The target was the Sm domain of LSM12 homolog A from Drosophila melanogaster.

Target sequence: VNAVNDCFSIGSTVVCTTCFNEEVEGEVLAFDHNTKMLILKCRSKSTEELSDIYAMNLSLCSNVQVIKEC

Starting minibinder sequence: SIFIFEIRVKAKDKDGKSVNVRIRLPPPMLLGNDEELVALLRRLSDDFEFVKMSEKEIEKIIEDMEKEVKEEEKEEFEKVKKNIRKFLDLLNEQ

Computed backbone of the complex, before any changes:
Amino acid sequence: VNAVNDCFSIGSTVVCTTCFNEEVEGEVLAFDHNTKMLILKCRSKSTEELSDIYAMNLSLCSNVQVIKEC
Amino acid sequence: SIFIFEIRVKAKDKDGKSVNVRIRLPPPMLLGNDEELVALLRRLSDDFEFVKMSEKEIEKIIEDMEKEVKEEEKEEFEKVKKNIRKFLDLLNEQ
């Protein structure tokens, strides 16, 4: 179904390509349907102990793919 | 537009663990839509407790963002800079 980006299951792992031409892979913490804001928990590239939380609008992503469902 | 700015702040999650929060907003939200910014702050505050920032720390965050701005983006950054400061002030109040 082509509507996956309308609803994300909390706990799922997704990857998206941002407008910076980077791939962000993380666990879905929240998705707000009204604002289309996706909140992801990702491991920091510099340390394993520190997570990076990305709060980003889906309009800034060109490709969203669910890798692992919760 | 491809102009987007990333606001980087520190917080603790519900378990008390430190996290970096990277906030990427489309430019229209930064240019004057306080309602969407407040809604985002409320959503994030449900899951995170933001670390209080001194005035110097806020200035450093904005200065670091400015260093990443390309020459052709500097004029746009100046337009949103005051709203970025307001957003950081709101984070301190939460």
């Amino acid at each position: 179904v082509n509507a996956v980006n309308d609803c994300f299951s909390i706990g799922s792992t997704v990857v998206c390509t941002t407008c910076f031409n980077e791939e962000v892979e993380g666990e879905v913490l929240a998705f707000d349907h009204n604002t289309k804001m996706l909140i992801l928990k990702c491991r920091s590239k510099s340390t394993e102990e520190l997570s990076d939380i990305y709060a980003m609008n889906l309009s800034l992503c060109s490709n969203v793919q669910v890798i692992k469902e919760c | 537009s491809i102009f987007i700015f990333e606001i980087r702040v520190k917080a603790k999650d519900k378990d008390g663990k430190s996290v970096n929060v990277r906030i990427r907003l489309p430019p229209p939200m930064l240019l004057g839509n306080d309602e969407e910014l407040v809604a985002l702050l409320r959503r994030l505050s449900d899951d995170f407790e933001f670390v209080k920032m001194s005035e110097k720390e806020i200035e450093k965050i904005i200065e670091d963002m400015e260093k990443e701005v390309k020459e052709e983006e500097k004029e746009e950054f100046e337009k949103v800079k005051k709203n970025i400061r307001k957003f950081l002030d709101l984070l301190n109040e939460q």

All structures and effects on binding were computed rather than measured.

## Trial 1

Carrying R22L and R24E, the binder had a predicted interaction with the target that roughly matched that of the starting design. Binder residue 22 lost its salt bridge to target D52 and its hydrogen bond to Y54. Binder residue 24 lost its salt bridge to target E22 but formed hydrogen bonds to Y54 and the N57 backbone, possibly in compensation. The starting sequence remained the working design.

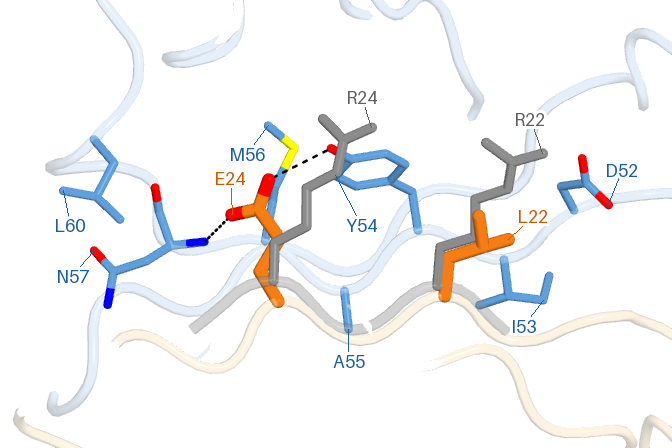
R22L and R24E, with old side chains gray, new ones orange and target residues, including D52, Y54 and N57, blue. Each close-up shows one of several predicted models, with close polar atoms joined by dashes; the text goes by what most predictions agree on, which may be fewer bonds.

## Trial 2

As a result of S18M and N20F, predicted affinity decreased. Binder N20 had hydrogen-bonded to target D52, which a phenylalanine side chain cannot do. That loss may have contributed, but the variant could not be placed reliably on the target.

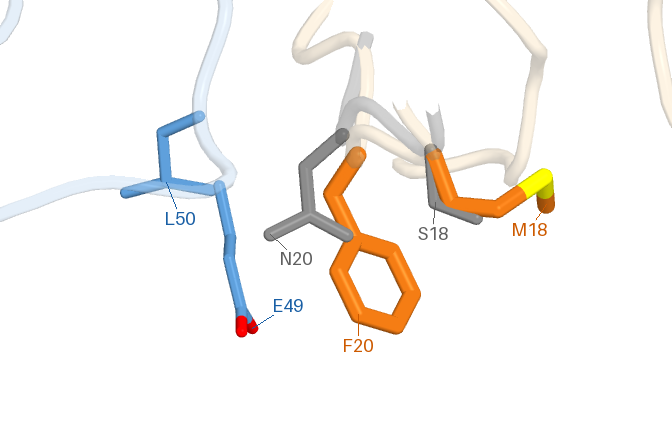
S18M and N20F near target E49 and L50, with the old binder overlaid on the new pose.

## Trial 3

Applied to the working design, I4N, I23V and P26M probably disfavored modelled binding. Binder M26 reached target T18, F20 and M56, but residue 4 lost target C19 and L60. The binder also shifted, giving up a backbone hydrogen bond and the packing of its V19 and V21 against target I53, which may have outweighed the gains.

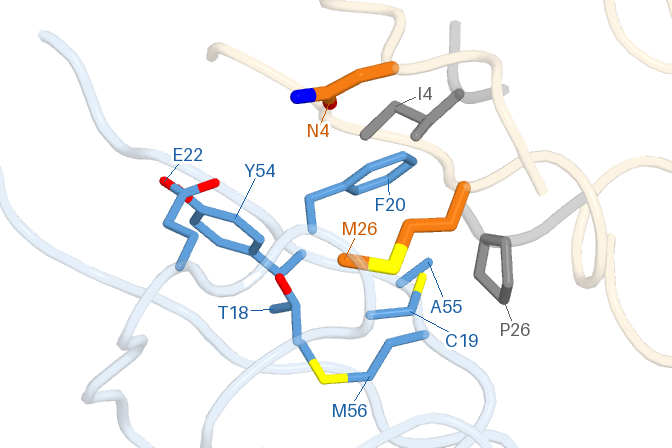
I4N and P26M near target T18, F20 and M56, with the old binder overlaid on the new pose.

## Trial 4

With S18I, R43M and E75K, the binder was predicted to interact more weakly than the working design. Binder S18 and R43 had only grazed the target, and E75 had made no lasting contact. These contacts did not explain the decline, and the new pose was uncertain.

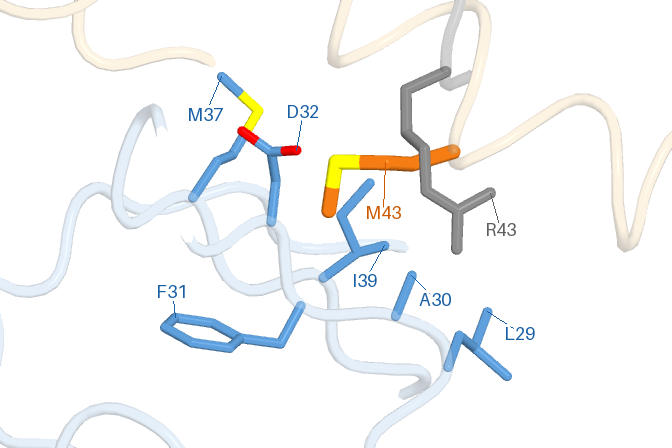
R43M near target A30, D32, M37 and I39.

## Trial 5

Following I23Y, R24W and P26H, computed affinity fell. Binder R24 had formed a salt bridge with target E22, and binder P26 had rested on target L60. Three bulky rings so close together may have been hard to accommodate, although no dependable pose emerged.

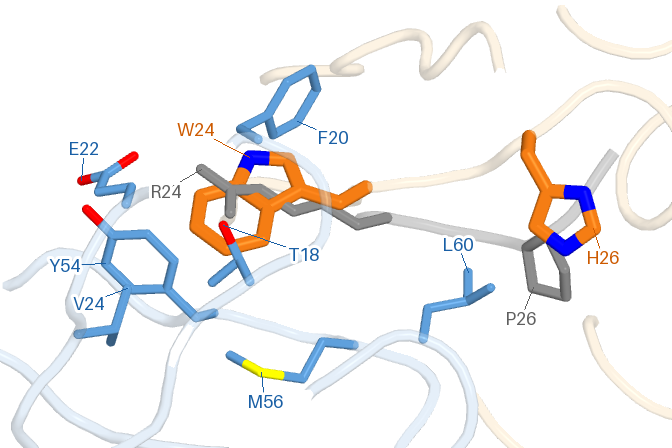
R24W and P26H near target F20, E22, Y54 and L60.

## Trial 6

Introduced into the working design, V19L and R43K were predicted to be roughly binding-neutral. Binder L19 covered target S51 and I53 as valine had, consistent with a conservative exchange. Binder K43 gained a salt bridge to target D32, while binder R22 lost its hydrogen bond to target Y54. Neither mutation was retained.

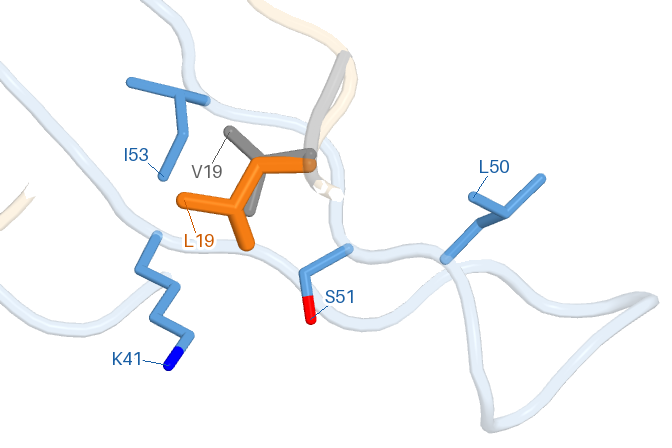
V19L near target S51 and I53.

## Trial 7

Bearing E6I and L30I, the binder approximately equalled the working design in predicted binding. Binder E6 had only brushed target Y54, and neither isoleucine made a persistent contact. In a shifted pose, binder N20 traded backbone hydrogen bonding with target I53 for bonding with E49. The mutations were not kept.

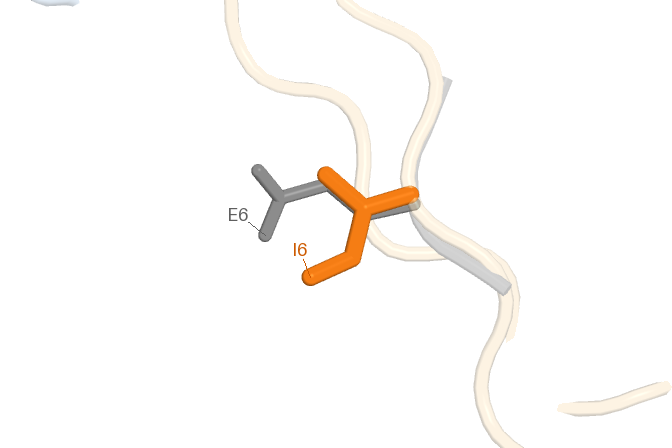
E6I, with the old binder overlaid on the new pose and no target residue close enough to draw.

## Trial 8

After I4A, V19S and F48Y, predicted affinity roughly held. The binder adopted a different pose, with its residue 4 moving from target C19, F20 and L60 to Y54, and its residues 19 and 48 making only marginal contact. The contacts did not explain why this was tolerated, and the working design was unchanged.

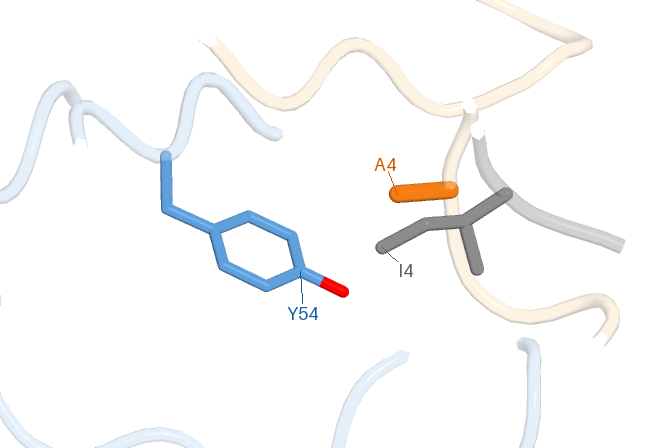
I4A near target Y54, with the old binder overlaid on the new pose.

## Trial 9

Applied together, V21Q, L44P and F48I strongly disfavored predicted binding, and no reliable pose was found. Binder V21 and F48 had packed against target I53, and binder L44 against target I39. A polar glutamine in this hydrophobic cluster and a proline within a helix were both plausible causes.

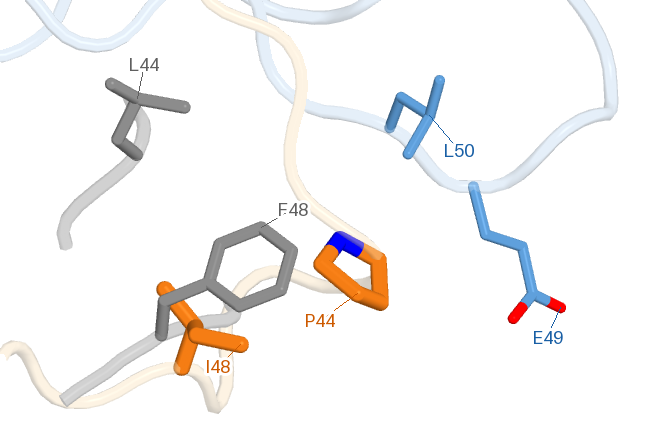
L44P and F48I with target E49 and L50, the old binder overlaid on the new pose.

## Trial 10

Carrying N20H, I23Y and R24F, the binder formed a modelled interaction that was probably weaker than that of the working design. Binder Y23 settled on target A55, and binder F24 on target F20, Y54 and M56. However, the pose shifted, and the hydrogen bond to target D52 and the salt bridges to D52 and E22 disappeared. Aromatic packing apparently did not make up for them.

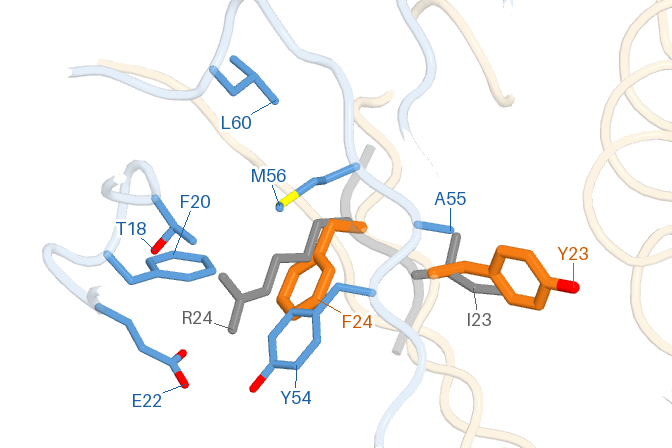
I23Y and R24F near target F20, Y54, A55 and M56.

## Trial 11

As a result of N20Y, R22T and F48Y, expected affinity dropped. The side chains of binder N20 and R22 had both engaged target D52, so replacing them together may have loosened the strand pairing. The new pose was too uncertain to confirm this.

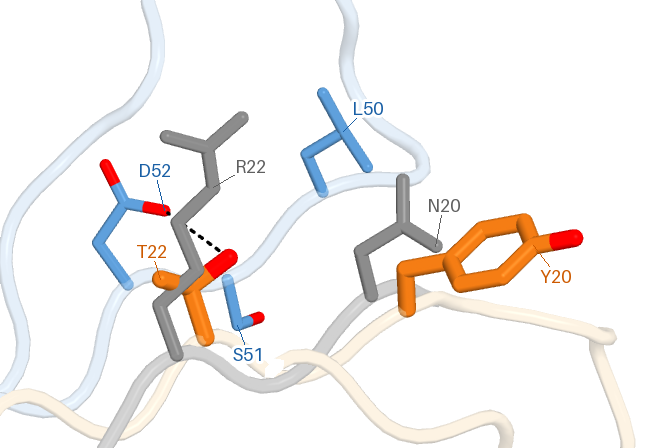
N20Y and R22T near target L50, S51 and D52, with the old binder overlaid on the new pose.

## Trial 12

Applied to the working design, R24E and L41F favored predicted binding, and both were carried forward. Binder E24 exchanged the salt bridge to target E22 for packing on M56 and hydrogen bonds to Y54 and the N57 backbone. Binder R22 switched its salt bridge from target D52 to E22, an option unavailable when R24E accompanied R22L in trial 1. That may explain the different outcomes, but binder F41 could also have contributed despite lacking a stable target contact.

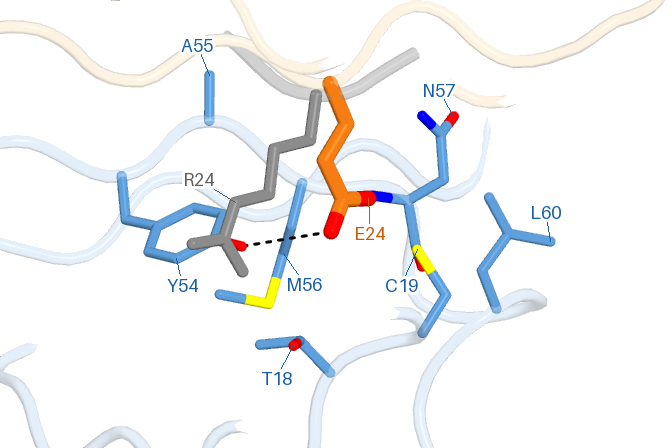
R24E near target Y54, M56 and N57.

## Trial 13

With E6I, R43A and K86I, the predicted interaction was about as strong as that of the working design, which was kept. Binder I6 still touched target F20, binder A43 retained target M37 but lost A30, and binder residue 86 stayed out of the interface. A restored hydrogen bond to target D52 may have offset lost polar contacts with E22 and N57.

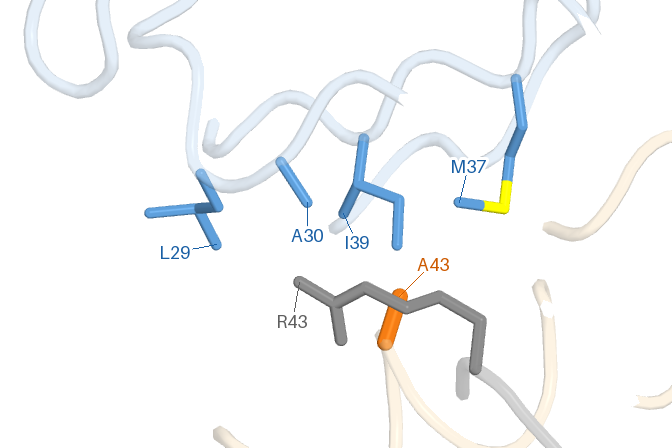
R43A near target A30 and M37.

## Trial 14

Following I4A, V19A and S45L, computed affinity increased greatly, and this variant became the working design. Binder L45 packed against target I39, where serine had made no lasting contact, plausibly extending the hydrophobic interface. Binder A19 lay against target S51, which gained a backbone hydrogen bond to binder S18. Binder A4 largely withdrew from target C19, F20 and L60. The contributions of the three mutations could not be separated.

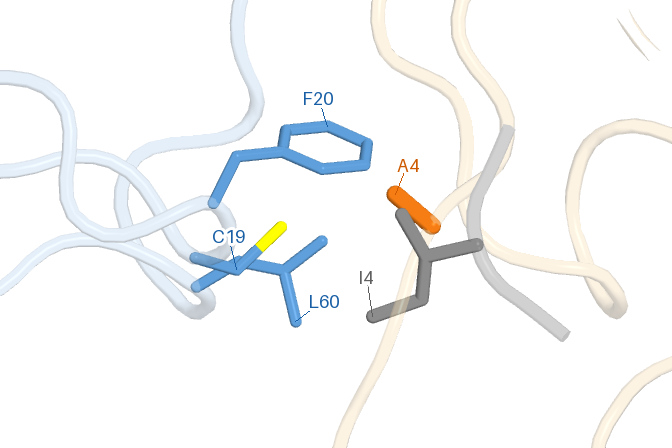
I4A near target C19, F20 and L60.

## Trial 15

Introduced into the working design, K17Y, A19T and L44W were predicted to disfavor binding strongly. Binder W44 lost target A30 while reaching T35 and M37, and binder Y17 made no sustained contact. Binder T19 hydrogen-bonded to the target S51 backbone, but the bond from binder S18 was lost. The larger side chains may have disturbed a close fit.

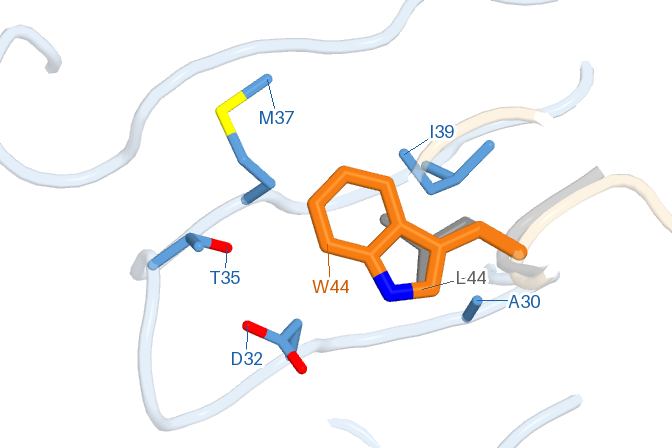
L44W near target A30, D32, T35, M37 and I39.

## Trial 16

Bearing E24G and R43L, the binder had a far weaker predicted interaction than the working design. Binder G24 kept its backbone bond to target A55 but no longer packed on F20, and its flexibility may have destabilized the strand. Binder L43 traded a salt bridge with target D32 for packing on A30, M37 and I39. The pose also shifted, with loss of contacts at target S51.

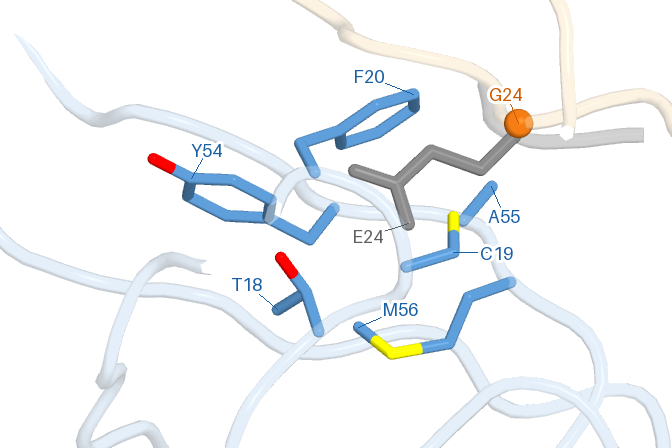
E24G near target F20, Y54 and A55.

## Trial 17

As a result of V21Y, R22N and P26W, predicted affinity decreased sharply, and the binder could not be positioned with confidence. Its compact V21 and P26 had lain against target I53 and L60, where large rings may not have fitted. Asparagine also lacked the charge with which binder R22 had paired with target E22.

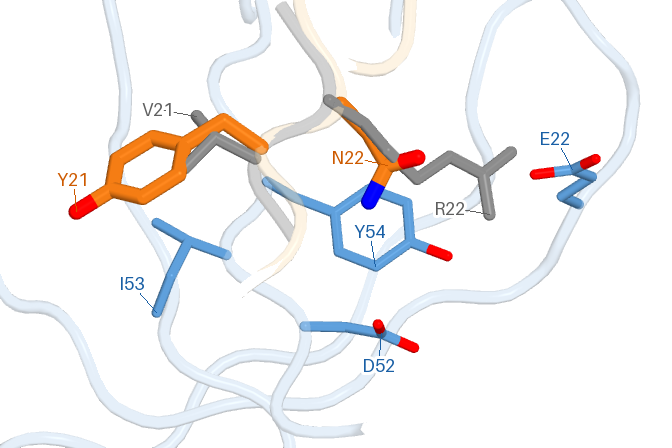
V21Y and R22N near target E22, D52, I53 and Y54.

## Trial 18

Applied to the working design, I2K, E6P and F48Y slightly favored modelled binding and were retained. Binder K2, P6 and Y48 preserved contacts with target L60, F20 and I53, respectively. Binder A19 and L45 gained packing on target I53, and binder P26 on target N57. These additions may have narrowly outweighed the loss of packing on target L29 and of a hydrogen bond to Y54.

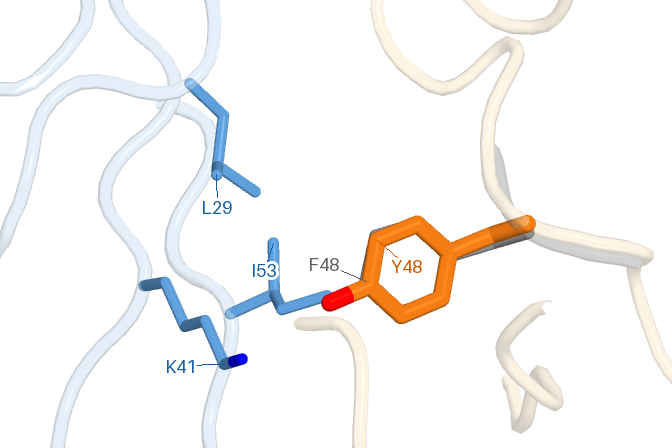
F48Y near target L29, K41 and I53.

## Final design and target preferences

The best design combined the mutations of trials 12, 14 and 18 and was predicted to bind far better than the starting design.

Final sequence: SKFAFPIRVKAKDKDGKSANVRIELPPPMLLGNDEELVALFRRLLDDYEFVKMSEKEIEKIIEDMEKEVKEEEKEEFEKVKKNIRKFLDLLNEQ

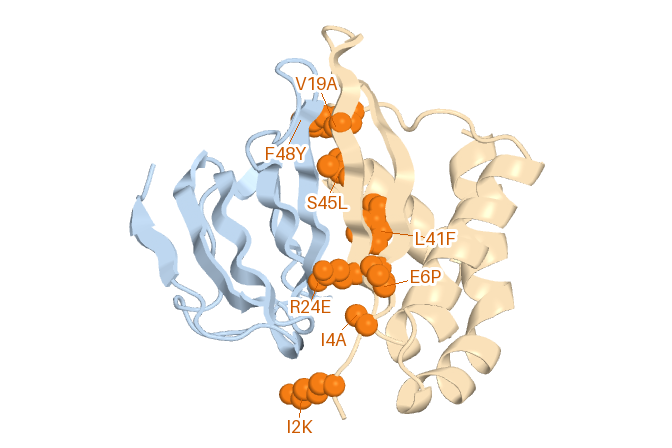
The final complex, with the target pale blue, the binder pale orange and side chains that differ from the start as orange spheres.

The predictions favored a binder strand, residues 18 to 24, paired through its backbone with target S51, I53 and A55. Along it, they favored compact side chains at 19 and 21, asparagine at 20, and arginine at 22 over target Y54 together with glutamate at 24 against target F20. Binder P6 also met target F20, while binder K2 and P26 covered target L60.

Beside the strand, the predictions favored hydrophobic side chains at binder positions 41, 44 and 45 and an aromatic ring at 48, covering target M37, I39 and I53. A positive charge at binder position 43 could pair with target D32, although alanine was tolerated in one variant.

Because mutations were always combined, the features to avoid could only be inferred. Predicted binding was poorer in variants with aromatic residues at binder positions 20, 21, 23 or 26, glutamine at 21, glycine at 24, or proline or tryptophan at 44.